Researcher: A tyrosine near the target's N terminus meets two of the minibinder's helices at once. The target is NIF system FeS cluster assembly NifU N-terminal domain-containing protein.

Target sequence: MDDLYREYILDHYKHPRNFGELETRDAEFSDTNPLCGDELSVHLRLDGDRVSDVRFHGQGCAISQATASIISDELKGKTVAEIAGLGRRFVADELGIELSPTRLKCGLLSLKIVQGALLGTDEWPGGTPEADPRPEEVAHLKDEI

Starting binder: MSKIEKNLYALAEKYKDKDPDFAKSLLREIEKIESMSPRDRKKRERLARKFLKYKGYYKYAQQ

Co-folded model of the target and the binder:
């Protein structure tokens, strides 16, 4: 299937929204996906039980960076409970493309650290992806969408 | 047909000769939206509006 959204994803990778840090913040978390070399951190500000602001910072493959940028606007206004219920489908819906098993951790890292910041968990959204890519399978993901 | 589907179609007609690949991609997005359940369709329609705003097609992105 043709990816109408490929250019949209690439734009978020090259010009990430809500990138940086929050000087005043209520929650934060950092994690890695070492198979892809992804490193990602999140800062969150809350207003009651709702996320009022978000920043991501870090580095990694196009999928991890673009996903952080894309979901950053979608997280604003959601409750902690709503965010706790988000999973792989949320990410796929926001990207407009299907993620292969080899890219699934790249796509989930941003959501994982948001849930880590808000819930204190250290779990992949929807559970640990069933197949980890072999090192040779991930060598090219950094430049691919 | 929802408002966004009508707008995608209008945009595809506008570009069918100027950029046929883009026009075809817009038509495929309409087919994708129509294939979805009502709940999933709402989410996909919101994504399509975000895409149109990104491309500068603001009047085609209206709800």
């Amino acid at each position: 299937m043709d990816d109408l959204y490929r250019e949209y994803i690439l734009d978020h990778y090259k010009h990430p929204r809500n990138f940086g840090e929050l000087e005043t913040r209520d929650a934060e978390f950092s994690d890695t996906n070492p198979l892809c070399g992804d490193e990602l951190s999140v800062h969150l500000r809350l207003d009651g039980d709702r996320v009022s602001d978000v920043r991501f910072h870090g580095q990694g493959c196009a999928i991890s960076q673009a996903t952080a940028s894309i979901i950053s606007d979608e997280l604003k206004g959601k409750t902690v409970a709503e965010i706790a219920g988000l999973g792989r489908r949320f990410v796929a819906d926001e990207l407009g493309i299907e993620l292969s098993p080899t890219r699934l951790k790249c796509g989930l890292l941003s959501l994982k650290i948001v849930q880590g910041a808000l819930l204190g968990t250290d779990e992949w959204p929807g559970g640990t992806p069933e197949a980890d890519p072999r090192p040779e399978e991930v060598a090219h993901l950094k430049d691919e969408i | 047909m929802s408002k966004i589907e009508k707008n995608l179609y209008a945009l595809a007609e506008k570009y069918k000769d100027k950029d046929p690949d883009f026009a075809k991609s817009l038509l495929r997005e309409i087919e994708k939206i129509e294939s979805m359940s009502p709940r999933d369709r709402k989410k996909r329609e919101r994504l399509a509006r975000k895409f149109l705003k990104y491309k500068g097609y603001y009047k085609y992105a209206q709800q």

How do they fit together?

Modeller: Every structure and binding outcome here is computed rather than measured. Binder helices 2 and 3 cover that tyrosine, Tyr5, and its target neighbours Leu4 and Tyr8. Around this patch, binder Lys43 pairs with target Asp93, Arg46 and Lys50 with target Glu74 and Glu94, and Lys55 with target Glu7. Each variant builds on the incumbent, the best design so far.

Researcher: E29Q, R44K and K55R: keep or toss?

Modeller: Toss; predicted binding worsens sharply. In the incumbent, Glu29 hydrogen-bonds to target Tyr5, Arg44 to the target's Gly96 backbone, and Lys55 pairs with target Glu7. Even similar side chains may miss those geometries, but the variant has no reliable pose to check.

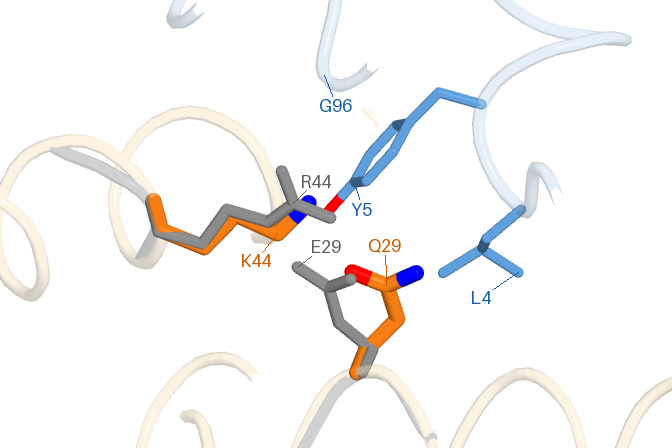
E29Q and R44K laid onto the incumbent's pose, with old side chains gray, new ones orange, and target Leu4, Tyr5 and Gly96 blue. These views use one predicted model apiece and draw its polar contacts as dashes; some don't hold up in repeat predictions, and the text doesn't count them.

Researcher: Which direction does binding move with D17N and L47I?

Modeller: Downward, as predicted. Binder Asp17 has no steady target contact, while Leu47 rests against target Tyr5 and Tyr8. Branching nearer the backbone may spoil that fit, though the new pose is uncertain.

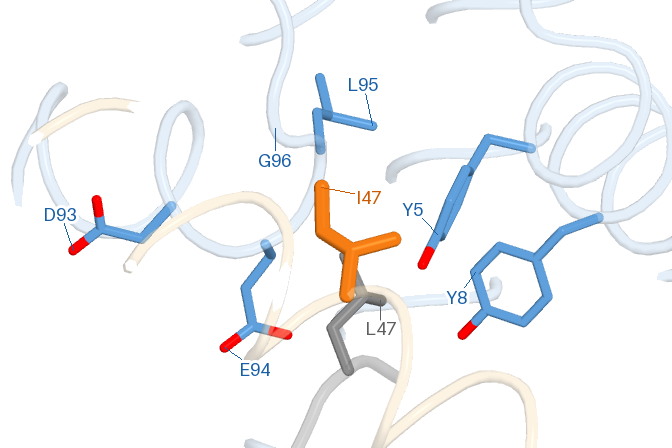
L47I beside target Tyr5, Tyr8 and Glu94.

Researcher: True or false: E29V with R44H changes binding very little.

Modeller: False; modelled binding deteriorates. Valine cannot make Glu29's hydrogen bond to target Tyr5, and histidine may fall short of target Gly96. Without a dependable pose, that explanation is an inference.

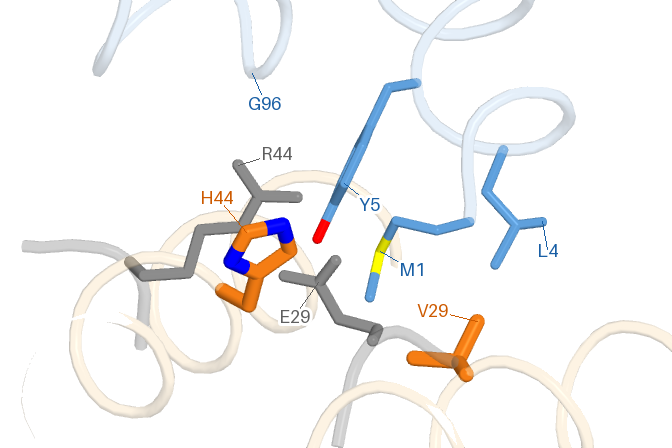
E29V and R44H near target Leu4, Tyr5 and Gly96.

Researcher: Keep or toss E29D, R46K and L47F?

Modeller: Toss; binding is expected to weaken. Shorter side chains must reach target Tyr5 and the Glu74 and Glu94 pair, while a ring must fit beside the target tyrosines. Any of these could hurt, and the pose is unresolved.

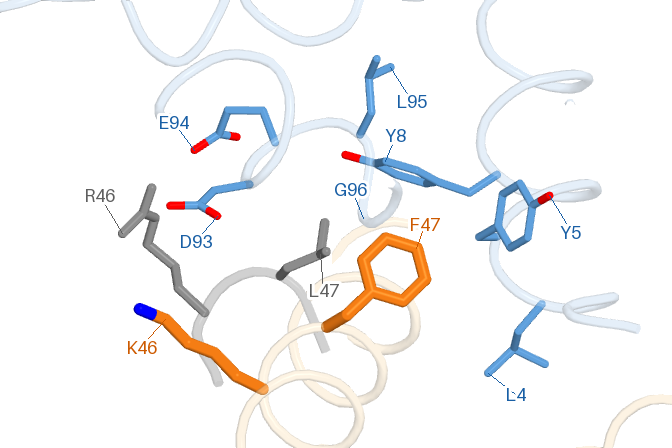
L47F and R46K with target Tyr5, Tyr8 and Glu94.

Researcher: Which way does binding go with A48L and Y54M?

Modeller: Upward, by a large predicted margin, making this the incumbent. On helix 3, Ala48 only grazes target Tyr5, and leucine also brushes target Leu4. Binder Tyr54 lies against target Glu7, Tyr8 and Asp11; methionine retains the latter two. A flexible chain may suit that edge, or leucine may add hydrophobic cover, but neither replacement is isolated.

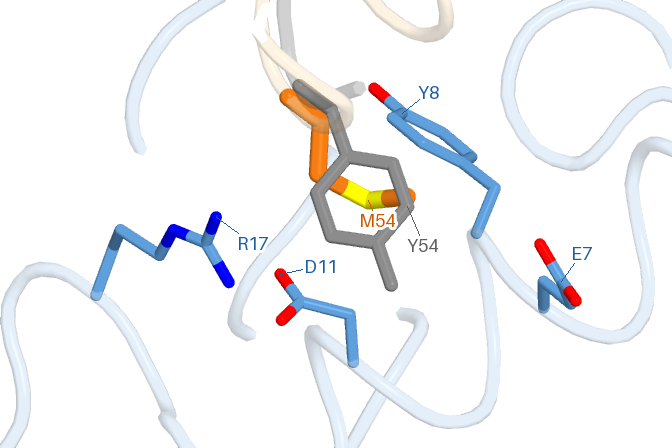
Y54M beside target Glu7, Tyr8 and Asp11.

Researcher: True or false: F51V with K55E leaves binding about level.

Modeller: False; computed binding drops steeply. Binder Phe51 contacts target Leu4 and Tyr8, and valine reaches both plus Tyr5. Glu55, however, loses the salt bridge to target Glu7. Reversing that charge near an acidic surface plausibly hurts, as might the smaller hydrophobic side chain.

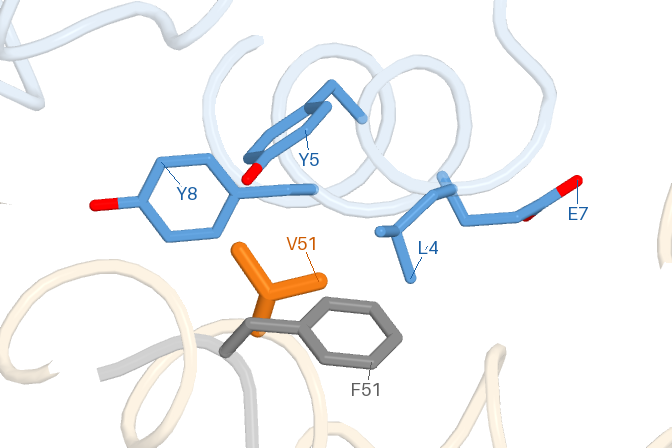
F51V among target Leu4, Tyr5, Glu7 and Tyr8.

Researcher: E29K and L48I: keep or toss?

Modeller: Toss; predicted binding is far worse. Binder Leu48 only skims the patch. Lysine would relieve Glu29's like-charge encounter with target Asp2, but may sacrifice the hydrogen bond to target Tyr5. No trustworthy pose settles it.

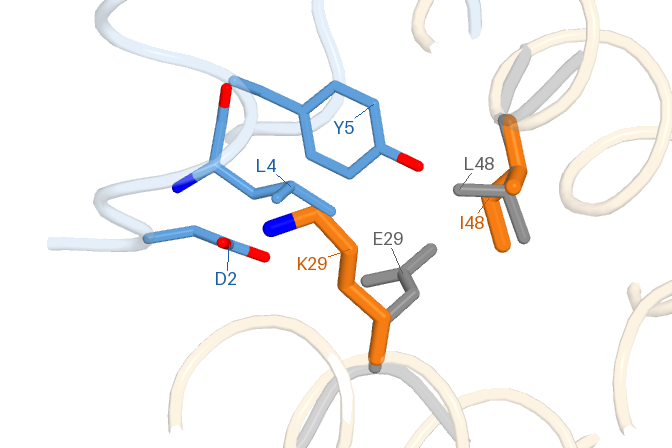
E29K and L48I laid onto the incumbent's pose near target Asp2, Leu4 and Tyr5.

Researcher: Where does binding head with K32I and L47V?

Modeller: Far downward in the prediction. Binder position 32 grazes target Asp2 either way. Val47 keeps leucine's contacts with the target tyrosines and adds target Glu94. These contacts don't explain the loss.

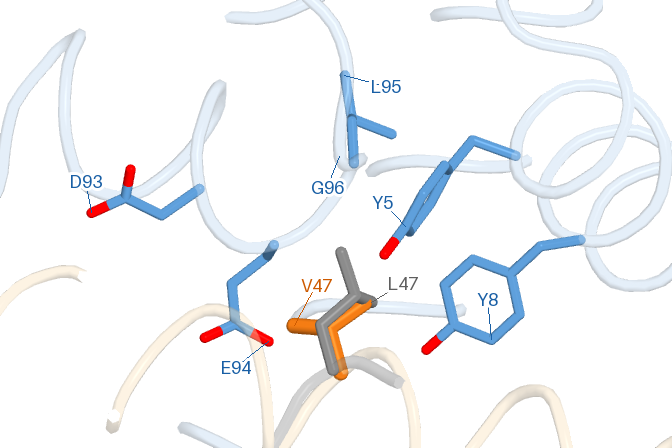
L47V near target Tyr5, Tyr8 and Glu94.

Researcher: True or false: D21K, L47V and F51I together make little difference.

Modeller: False; modelled binding improves, and all three carry forward. On helix 2, Asp21 has no steady partner, whereas Lys21 pairs with target Asp3; binder Arg28 also gains a salt bridge to target Asp2. Val47 trades target Tyr5 for Glu94, while Ile51 adds target Tyr5 to the Leu4 and Tyr8 contacts. Better charge matching may help, and valine's value may depend on its neighbours.

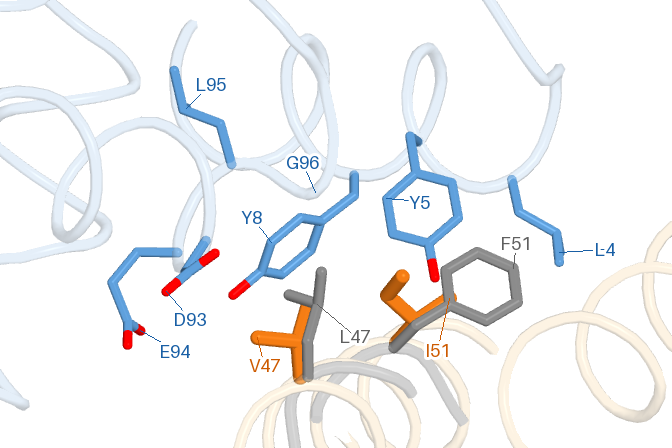
L47V and F51I with target Leu4, Tyr5, Tyr8 and Glu94.

Researcher: Is K43L with I51Y one to keep or toss?

Modeller: Toss; expected binding falls heavily, with no clear pose. Leucine cannot preserve Lys43's salt bridge to target Asp93, and tyrosine may crowd the target patch where Ile51 sits.

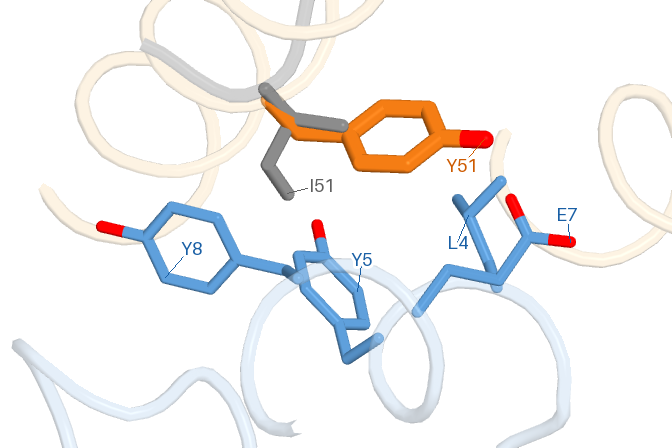
I51Y beside target Leu4, Tyr5 and Tyr8.

Researcher: Which direction with R28V, L48H and K50P?

Modeller: Steeply downward, the prediction says, and the pose is unsettled. The binder gives up the charges that pair with target Asp2, Glu74 and Glu94, and puts a more polar group near target Tyr5. Proline could also disrupt helix 3.

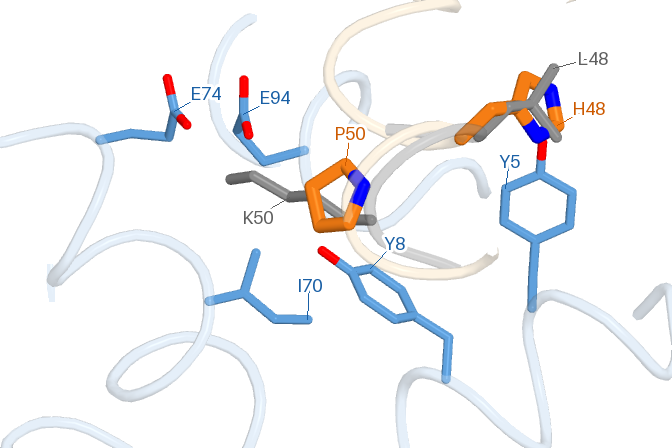
K50P and L48H laid onto the incumbent's pose near target Tyr5, Tyr8, Glu74 and Glu94.

Researcher: True or false: S25V and V47M hardly alter binding.

Modeller: False; computed binding deteriorates greatly. Val25 still touches target Leu4 but lacks serine's hydrogen bond to target Asp2, and binder Lys21 loses its salt bridge. Met47 reaches beyond valine's partners to target Tyr5, Leu95 and Gly96. The polar losses may outweigh that reach, or the bulk may itself be a strain.

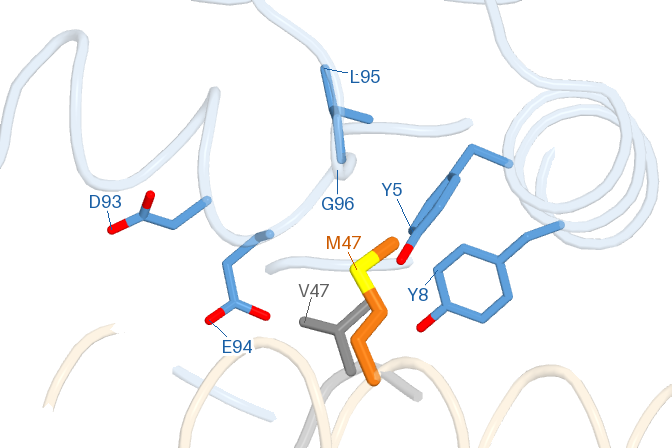
V47M among target Tyr5, Tyr8, Glu94, Leu95 and Gly96.

Researcher: R44S and I51L: keep or toss?

Modeller: Toss; predicted binding is much weaker. Binder Arg44 now hydrogen-bonds to both target Tyr5 and Gly96, a span serine probably cannot match. Leucine also reshapes the side chain facing the hydrophobic patch. The pose is too uncertain to say more.

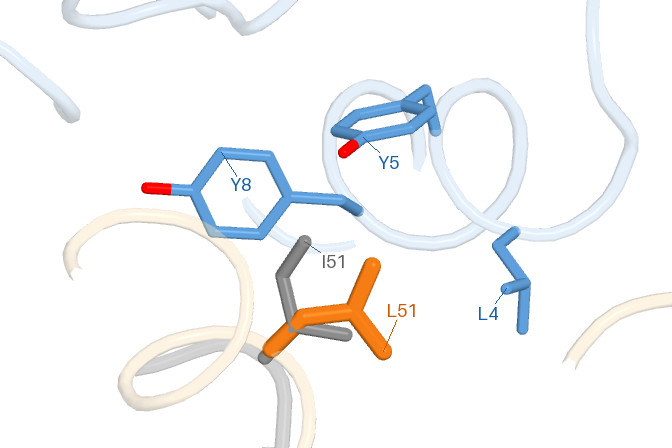
I51L near target Leu4, Tyr5 and Tyr8.

Researcher: Which way do L26I and V47I move binding?

Modeller: Downward, by a wide modelled margin. Ile26 sits more firmly on target Leu4 than leucine does, and Ile47 adds target Tyr5. Yet binder Lys21 and Lys50 lose their salt bridges to target Asp3 and Glu94, respectively. The extra packing may displace those charged pairs.

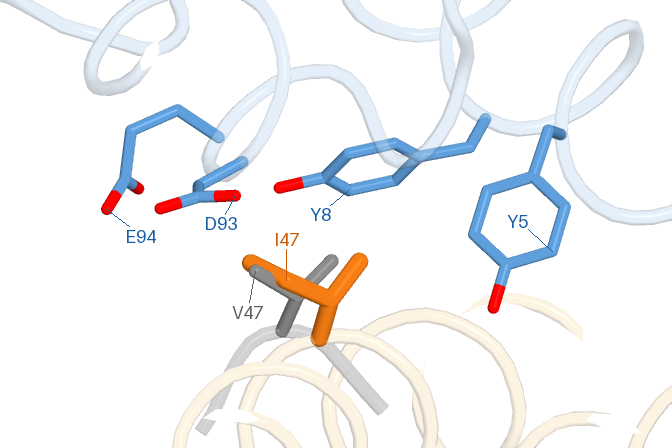
V47I beside target Tyr5, Tyr8 and Glu94.

Researcher: True or false: M54H with K55Y has little effect.

Modeller: False; binding is predicted to deteriorate badly. The incumbent's Met54 lies along target Glu7, Tyr8 and Asp11, where a rigid histidine may fit poorly. Tyrosine cannot replace Lys55's salt bridge to target Glu7. No reliable pose shows which matters.

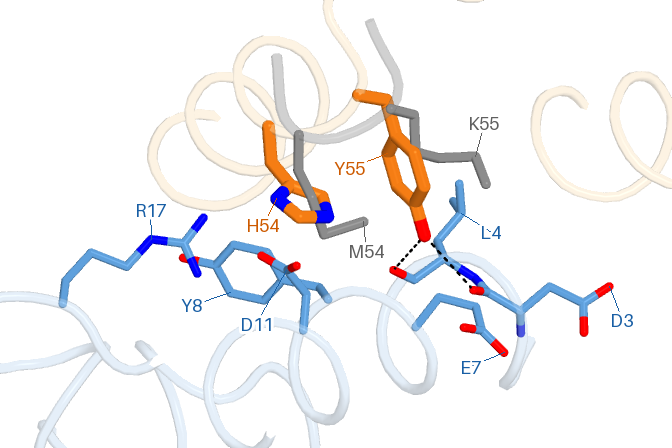
M54H and K55Y with target Leu4, Glu7, Tyr8 and Asp11.

Researcher: Keep or toss R41A and L48F?

Modeller: Keep; predicted binding improves. Binder position 41 has no steady target contact before or after. Where Leu48 only brushes target Tyr5, Phe48 settles against both Leu4 and Tyr5. Binder Lys55 also reaches target Leu4, and Glu29 is no longer close to target Asp2. The ring's broader cover is a plausible cause, though R41A may contribute.

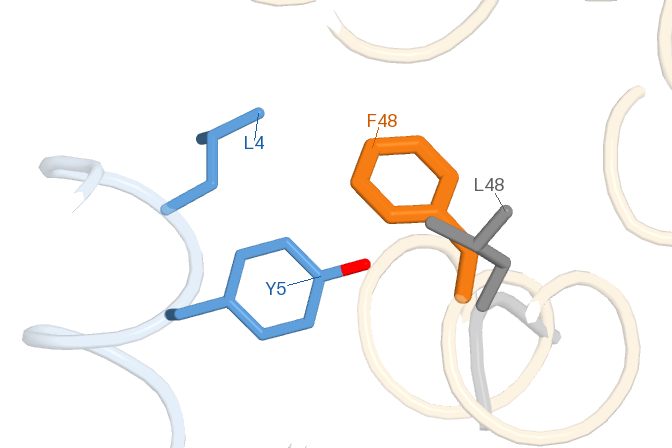
L48F beside target Leu4 and Tyr5.

Researcher: Which design is best overall?

Modeller: That one, with predicted binding far better than the start's. It carries D21K, R41A, L47V, A48F, F51I and Y54M.

Final binder: MSKIEKNLYALAEKYKDKDPKFAKSLLREIEKIESMSPRDAKKRERVFRKILKMKGYYKYAQQ

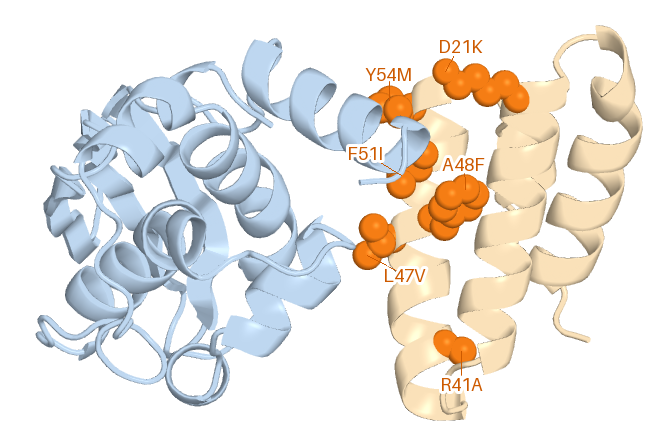
The whole final complex, with the target pale blue, the binder pale orange, and side chains that differ from the start as orange spheres.

Researcher: What does this target want from a binder?

Modeller: The predictions favor hydrophobic cover over target Leu4, Tyr5 and Tyr8. The binder supplies it with aromatic Phe22 and Phe48, compact Val47, branched Ile51 and flexible Met54. Binder Glu29 and Arg44 add hydrogen bonds to target Tyr5, with the arginine also reaching the target's Gly96 backbone.

Around that core, they favor positive binder side chains facing target acids: Lys21 to Asp3, Arg28 to Asp2, Lys43 to Asp93, Lys55 to Glu7, and Arg46 and Lys50 to Glu74 and Glu94.

They disfavor removing those charges, replacing Glu29 or Arg44, putting proline in helix 3, and enlarging Val47 at the expense of salt bridges. Since every variant combines replacements, each single-position preference remains an inference.